Nanobody substitutions against a bacterial gamma-glutamylcyclotransferase family protein

Target sequence: MKELVFVYGSLRRGQSHHPLLRHAKYLGAHKTEPCYTMFGMGPFPAITDGGSTAIIGEVFAVDGRTLSRLDEFEDCPAEYFRRRIVTPFGKAWVYVYRYAPKAAVIPTGDWCDR

Starting nanobody (VHH) sequence: QVQLQESGGGLVQAGDSLRLSCAASGRTLSGYPVGWFRQAPGKEREFVAGIKSASDITHYADFVKGRFTISRDNVKNTVYLQMNSLKPEDTAVYYCAAREGPGSPRNPEYYDYWGQGTQVTVSS

Co-folded model of the target and the binder:
């Protein structure tokens, strides 16, 4: 069974944890609706609902095993939760932070061009 | 590149306390999730305690909850594990680890940087 995920941080191509997606198929880049805030959490970002920032990311097709590993990696549902967003490739999961972080805002919405 | 060095281990009696330190160099640990793990001879490495990134939310393994406290001092670039009421079964090499990603503190696979370990031995 195949699911889509939209990743915007350390899971993106060229980023430190991208190897967790080593069996996934890259579908393409995507920019979300401008309804989020992106924060720099240290060596990785988080997004929260609310705000006016579009998030730059990448969409991958993953199997259930990979999705389960991503949930563990994101400490979902305890720290992040996931929900569906519409992309040109179909509905994709995105990981959204549950809390209001005390962290600097990344106004570009692009972790890789911050 | 982050380099981690544990200290504070030693030989103690059951019921005693120890404080382990994990000093970082090369980069600040500010914002990094950090975990403590331990490994006894012939056993797999197991999670002890973790402190999350910007929220500083803490997590503990069931066997140490209430006895151990993890904390962070960003000025000293150091993470601590205060270990109280030590038991002989706490005997192990203790490792600190840091990660560049979010997520579960419990899985050692997701940690990117590891210290060399410090021995804790608790005699009865």
């Amino acid at each position: 069974m195949k699911e889509l995920v939209f990743v915007y941080g350390s899971l993106r191509r060229g980023q430190s944890h991208h190897p967790l997606l080593r069996h996934a198929k890259y579908l393409g880049a995507h920019k979300t609706e401008p309804c989020y805030t992106m924060f720099g959490m240290g060596p990785f970002p988080a997004i929260t609902d609310g705000g006016s920032t579009a998030i730059i990311g990448e969409v991958f097709a993953v199997d259930g095993r990979t999705l389960s590993r991503l949930d563990e990696f994101e400490d979902c549902p305890a720290e992040y939760f996931r929900r569906r967003i519409v992309t040109p490739f179909g509905k994709a999961w995105v990981y959204v932070y549950r809390y209001a972080p005390k962290a600097a805002v990344i106004p570009t919405g692009d972790w890789c061009d911050r | 590149q982050v380099q981690l060095q544990e200290s504070g281990g030693g030989l103690v009696q059951a019921g005693d306390s120890l404080r382990l330190s994990c000093a970082a160099s090369g980069r600040t640990l500010s914002g990094y999730p950090v975990g403590w793990f331990r490994q006894a001879p012939g056993k797999e490495r197991e999670f002890v305690a973790g402190i999350k990134s910007a929220s500083d939310i803490t997590h503990y393994a069931d066997f140490v909850k209430g006895r151990f406290t993890i904390s962070r001092d960003n000025v000293k670039n150091t993470v601590y594990l205060q270990m109280n009421s030590l038991k002989p079964e706490d005997t192990a090499v203790y490792y600190c680890a840091a990660r560049e990603g979010p997520g579960s503190p419990r899985n050692p696979e997701y940690y990117d940087y590891w210290g060399q370990g410090t021995q804790v031995t608790v005699s009865s």

The site on the target comprised helix residues L20, R69, E72, F73 and E74, strand residues Y80 and Y97, and loop residues S10, S16, H17, M41 to F44, D75, E79 and Y99. All structures and binding effects here were inferred by computation, and none was observed experimentally. Numbering runs sequentially along each chain, without an antibody scheme. Below, residues belong to the binder unless marked as the target's.

Step 1. The A54Y and I57P substitutions in CDR2 enhanced predicted affinity over the starting design. The start had no reliable docking position, whereas the variant settled with Y54 against target M41, F44 and Y97, its backbone hydrogen-bonded to that of target K102. An aromatic ring plausibly covered this hydrophobic patch better than alanine could. P57 made no lasting contact but may have shaped the loop, so the credit could not be divided. The pair became the current lead.

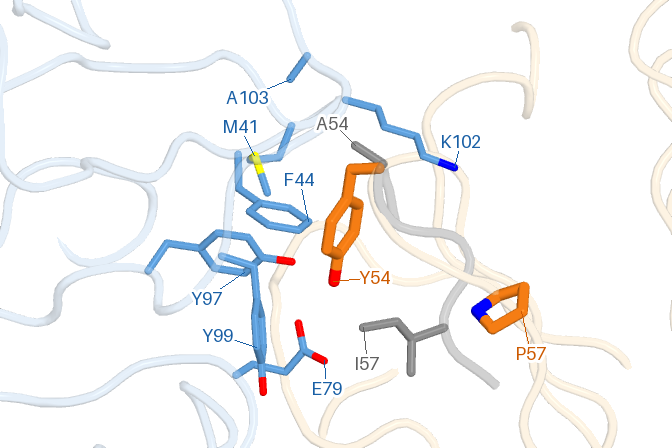
A54Y and I57P near target M41, F44, Y97 and K102, with old side chains in gray, new ones in orange and target residues in blue. Throughout, dashed lines are the polar contacts of just the one model drawn; a bond that most other predictions lack is treated as absent in the text.

Step 2. Y32M (CDR1) with Y110R (CDR3) — predicted call: far worse. Y32 had rested on target P43, while Y110 had packed against target E72 and F73 and hydrogen-bonded to E72. The variant could not be placed reliably. Both rings gave way to flexible chains, which probably supported the interface less well. The current lead stood.

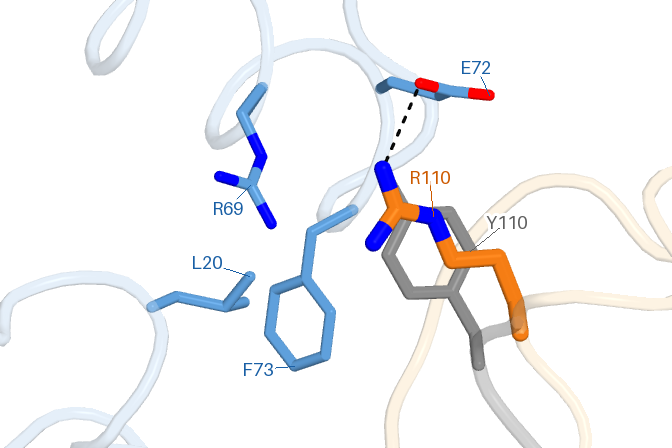
Y110R beside target L20, R69, E72 and F73.

Step 3. According to the prediction, P105R with Y110R, both in CDR3, made the binder much worse at holding the target. P105 had only grazed target D75, and Y110 again gave up its hold on target E72 and F73. No dependable complex emerged, despite the acidic partners available to arginine. Y110R was common to this setback and the previous one, making it the likelier cause, though it was not tested alone. Neither change was kept.

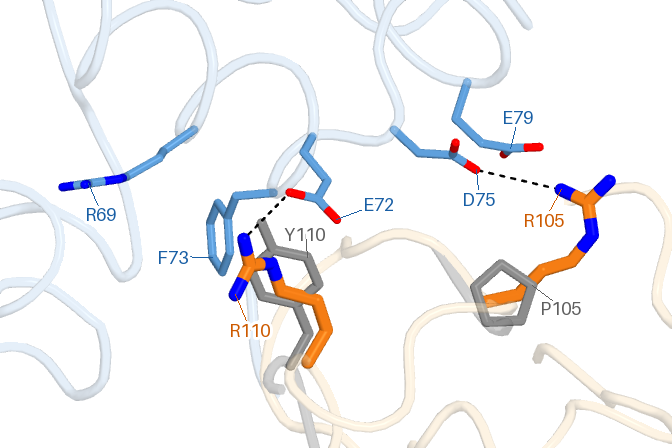
Y110R and P105R with target E72, F73, D75 and E79.

Step 4. By the model's reckoning, the Y54I (CDR2) and E100D (CDR3) variant was a weaker binder than the current lead. I54 packed on target M41 and P101, without the tyrosine's contacts to target F44, Y97 and K102. D100 stayed on target P43 but lost the hydrogen bond to target S16, probably because aspartate is a carbon shorter. A new backbone bond between S104 and target E72 did not compensate, and the pair was dropped.

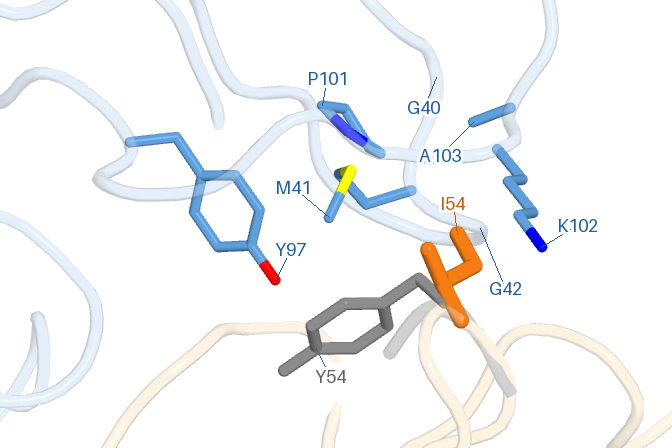
Y54I with target M41, Y97, P101 and K102.

Step 5. The K52R substitution in CDR2 reduced predicted affinity for the target. K52 had formed a salt bridge with target E79, and with arginine the binder's placement became uncertain. Since the charge was preserved, the bulk or geometry of the guanidinium group was the likely difficulty. Lysine stayed.

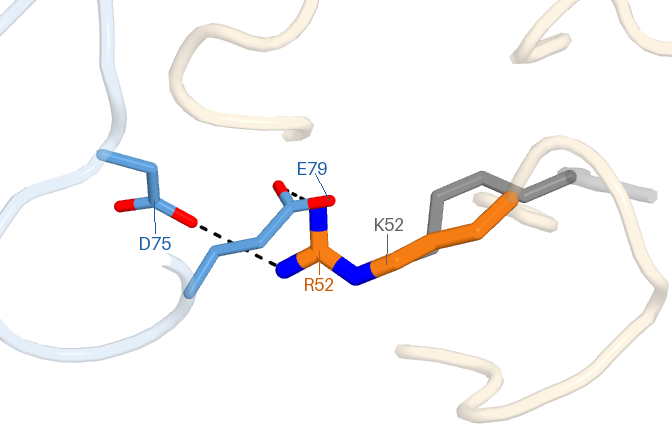
K52R near target D75 and E79.

Step 6. P105I with D112L, both in CDR3 — predicted call: better. Position 112 traded a hydrogen bond to target H17 for packing on target S16 and H17, suggesting that this surface welcomed a nonpolar side chain. I105 had no persistent contact, where proline had brushed target D75. Elsewhere, S53 and R99 bonded to the backbones of target M41 and F73, respectively, while G103 lost its backbone bond to target F73 and Y54 moved from target F44 and Y97 to target A103. The gain could not be assigned to either substitution, and both entered the current lead.

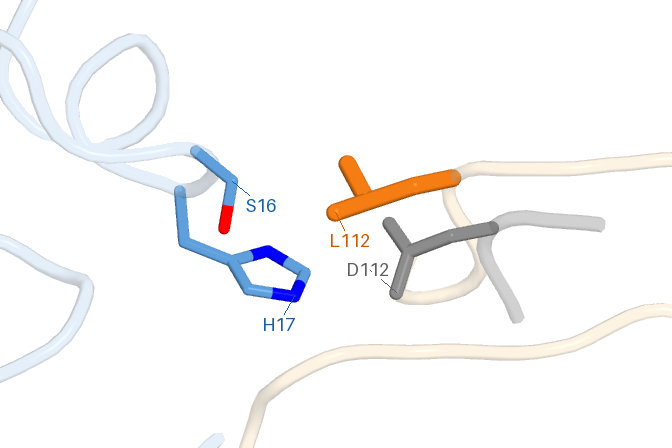
D112L against target S16 and H17.

Step 7. According to the prediction, S104G in CDR3 made the binder better at holding the target. Serine had packed on target D75, whereas glycine formed a backbone-to-backbone hydrogen bond with target E72. G103 regained its bond to target F73, and S55 bonded to target E79, although the contacts newly made by S53, Y54 and R99 in step 6 disappeared. Glycine's small size and conformational freedom probably let the loop lie closer along the target's main chain. This variant became the current lead.

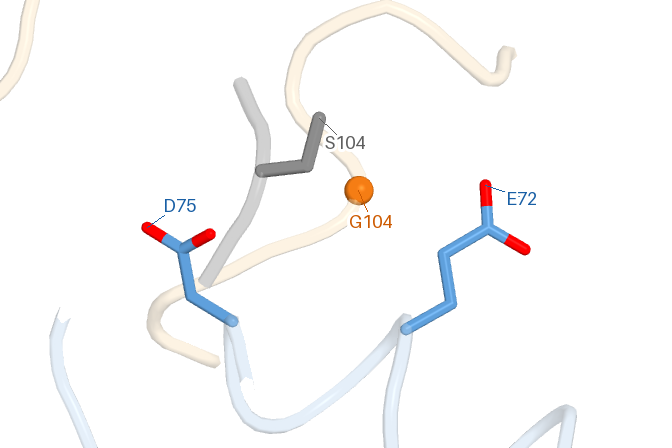
S104G beside target E72 and D75.

Step 8. By the model's reckoning, the P102K and G104S variant, changed twice in CDR3, was a far weaker binder than the current lead. P102 had nestled among target F44, F73, E74 and Y80, and G104 had bonded to the backbone of target E72. No trustworthy binding arrangement remained. Putting a charge in a largely aromatic pocket and undoing step 7 could each have contributed. Both were discarded.

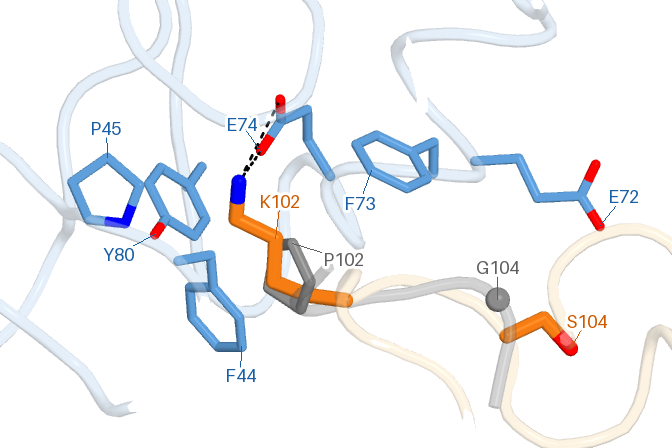
P102K and G104S among target F44, E72, F73, E74 and Y80.

Step 9. The G103D and G104R substitutions in CDR3 sharply reduced predicted affinity. Both backbone bonds to target F73 and E72 vanished. D103 sat near the like charge of target E79, and R104 only skimmed target D75 and E79. K52 also lost its salt bridges to those two acids, and S55 its hydrogen bond. New contacts from R99 to target F73 and from I105 to target D75 evidently fell short, and the glycines stayed.

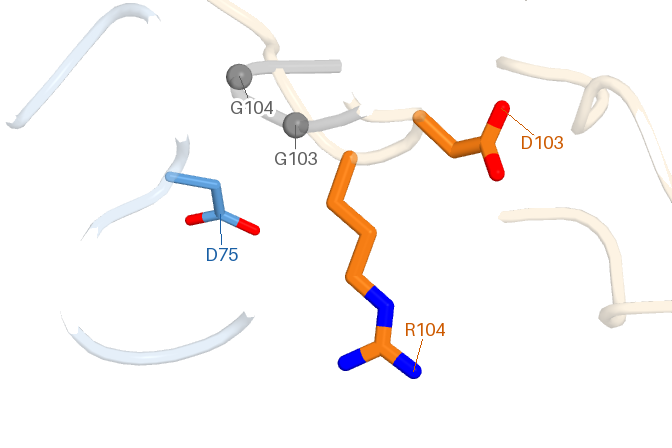
G103D and G104R near target D75, with the old binder laid onto the new pose.

Step 10. G101F with G104N, both in CDR3 — predicted call: far worse. G101 had lain lightly against target H17, F44 and F73, and phenylalanine packed on H17 and F73. However, N104 lost the backbone bond to target E72, and E100 lost its hydrogen bonds to target S10, S16 and H17. The added bulk may have displaced the loop, even as Y54 recovered target Y97 and K102. The current lead was unchanged.

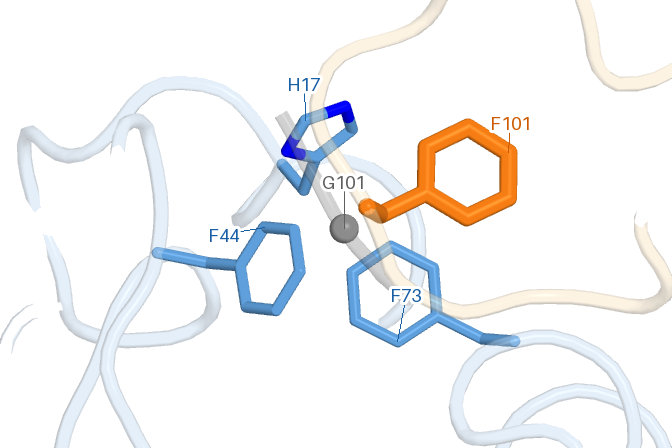
G101F among target H17, F44 and F73.

Step 11. According to the prediction, R99S with G103I, both in CDR3, left the binder worse at holding the target. Locally, both looked favorable: S99 hydrogen-bonded to target H17, which arginine had scarcely reached, and I103 kept the backbone bond to target F73 while adding packing there. The cost seemed to lie farther away, where K52 lost its bridge to target E79 and Y110 its bond to the backbone of target R69. The pair was set aside.

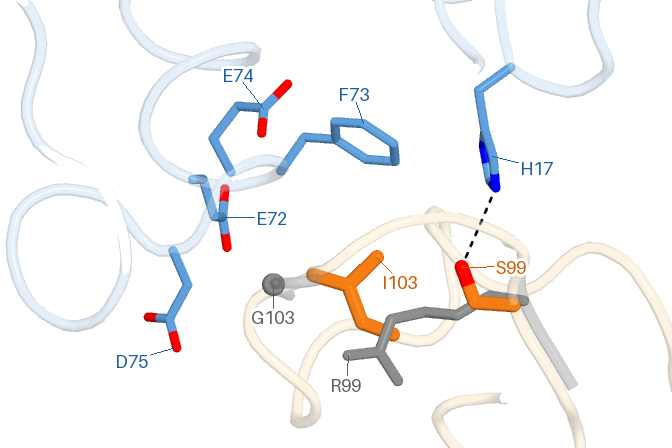
G103I and R99S with target H17, E72, F73 and E74.

Step 12. By the model's reckoning, the S55N (CDR2) and E100I (CDR3) variant bound much more weakly than the current lead. S55 had hydrogen-bonded to target E79. E100 had packed on target P43 and bonded to target S10, S16 and H17. The variant had no credible docked position. Isoleucine, like aspartate earlier, was probably unable to replace glutamate's long polar reach, though S55N may have shared responsibility. Neither was adopted.

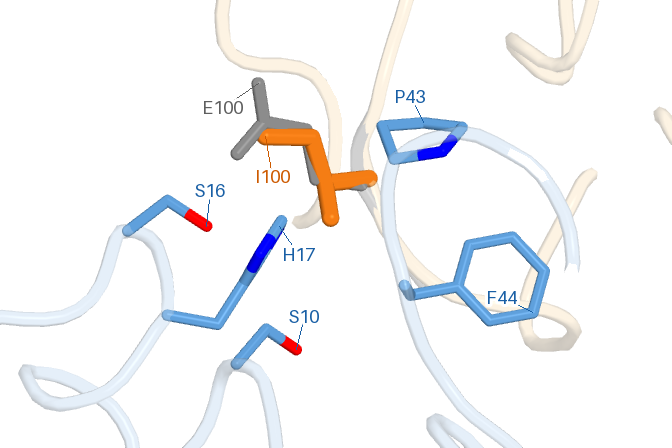
E100I with target S10, S16, H17 and P43.

Step 13. The P102K substitution in CDR3, this time alone, greatly reduced predicted affinity. Lysine still packed on target F44, E74 and Y80, reached target A46, bonded to the backbone of target P45 and formed a salt bridge with target E74. It lost target F73, however. Proline's compact, rigid ring apparently suited the pocket better than these polar additions did, and this substitution alone could have explained step 8. Proline was retained.

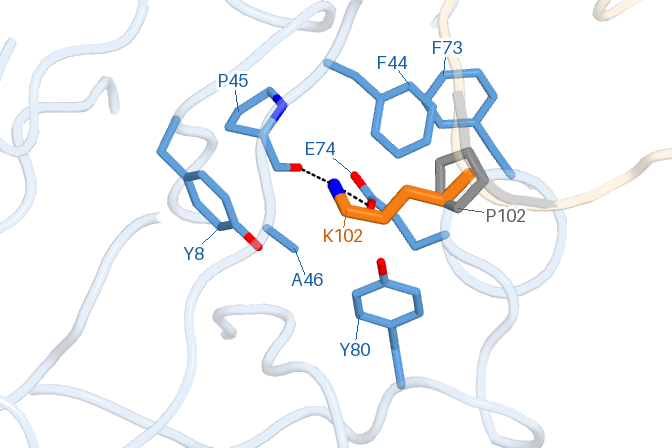
P102K among target F44, P45, F73, E74 and Y80.

Step 14. E109N with L112D, both in CDR3 — predicted call: far worse. Neutral N109 lost the salt bridge to target R69, and D112 returned from packing on target S16 and H17 to hydrogen-bonding with H17. Bonds from K52 to target D75, S55 to target E79 and E100 to target S10 also lapsed, while Y54 regained target Y97. Either substitution could have loosened the fit, and the current lead held.

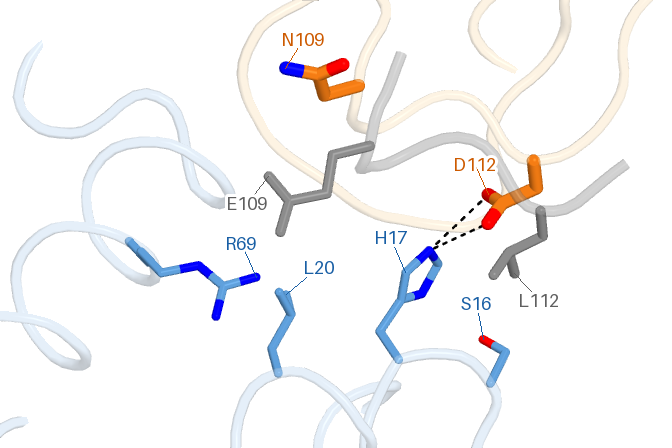
L112D and E109N with target S16, H17, L20 and R69.

Step 15. According to the prediction, R99K with N107D, both in CDR3, made the binder about as good at holding the target as before. K99, like arginine, made only glancing contact with target H17 and P43. D107 replaced a hydrogen bond to target E72 with a like-charge approach, and K52 and S55 lost their links to target E79. These losses did not explain the level outcome. The pair was not carried forward.

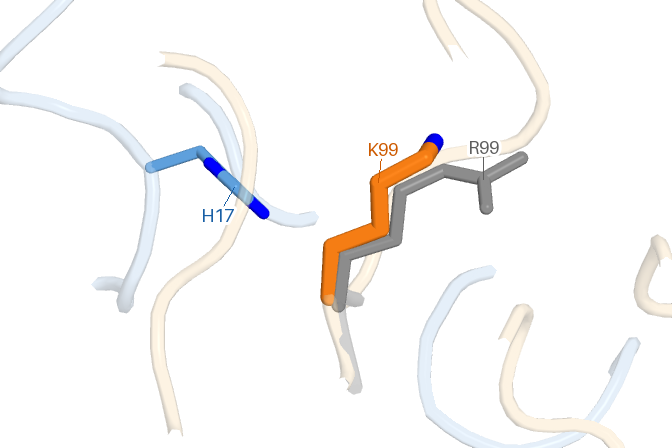
R99K near target H17.

Step 16. By the model's reckoning, the G101S and N107S variant, again in CDR3, was a weaker binder than the current lead. S107 preserved the hydrogen bond to target E72, and S101 packed on target F73, but E109 moved close to the like charge of target E72. That repulsion, or crowding at position 101 as suspected with phenylalanine, may have been responsible. The pair was rejected.

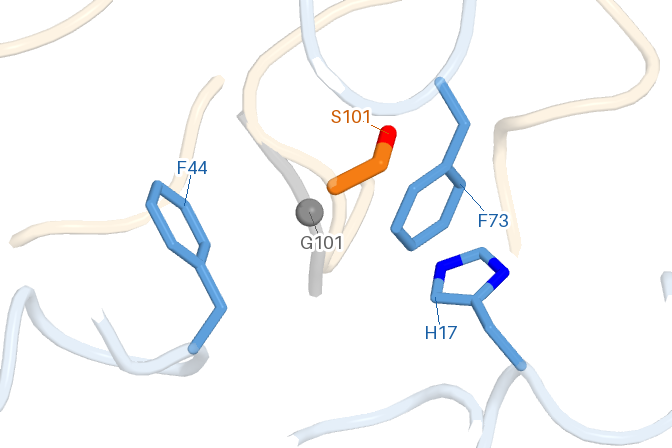
G101S among target H17, F44 and F73.

The best design overall came from step 7 and carried A54Y, I57P, S104G, P105I and D112L. It had a confidently modelled interface and was predicted to bind far better than the start.

Final sequence: QVQLQESGGGLVQAGDSLRLSCAASGRTLSGYPVGWFRQAPGKEREFVAGIKSYSDPTHYADFVKGRFTISRDNVKNTVYLQMNSLKPEDTAVYYCAAREGPGGIRNPEYYLYWGQGTQVTVSS

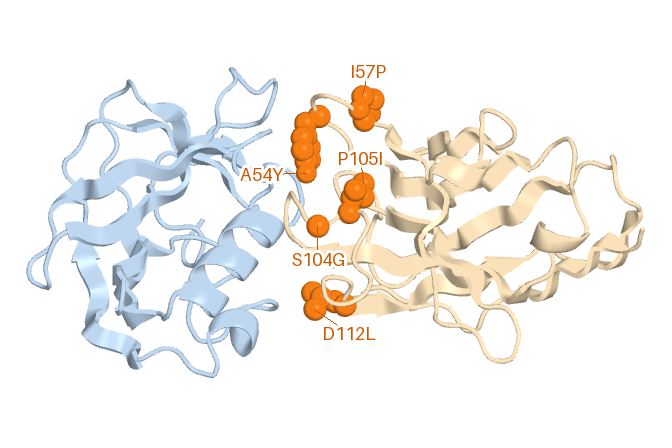
The whole final complex, with the target in pale blue, the binder in pale orange and side chains that differ from the start as orange spheres.

The predictions favored a closely fitted CDR3 across positions 100 to 104. Glutamate at 100 reached target S16 while its backbone bonded to target S10 and H17, and proline at 102 filled the pocket of target F44, F73, E74 and Y80. Glycine was preferred at 104 and probably at 101 and 103, with 103 and 104 pairing with the backbones of target F73 and E72. Farther along, the favored design had a neutral hydrogen-bonding residue at 107 for target E72, an acid at 109 for target R69, tyrosine at 110 against target L20, R69, E72 and F73, and leucine at 112 on target S16 and H17.

Outside CDR3, the models favored lysine at 52 for target D75 and E79, a small hydroxyl at 55 for target E79, and ring-shaped side chains at Y32, P33 and Y54 over the target's M41 to F44 loop. They argued most directly against arginine at 52, lysine at 102 and serine at 104. On evidence from paired substitutions, they also disfavored enlarging the other loop glycines, shortening E100 or making it nonpolar, and replacing Y110 with arginine. A new local contact was seldom predicted to pay when the surrounding hydrogen bonds and salt bridges were disturbed.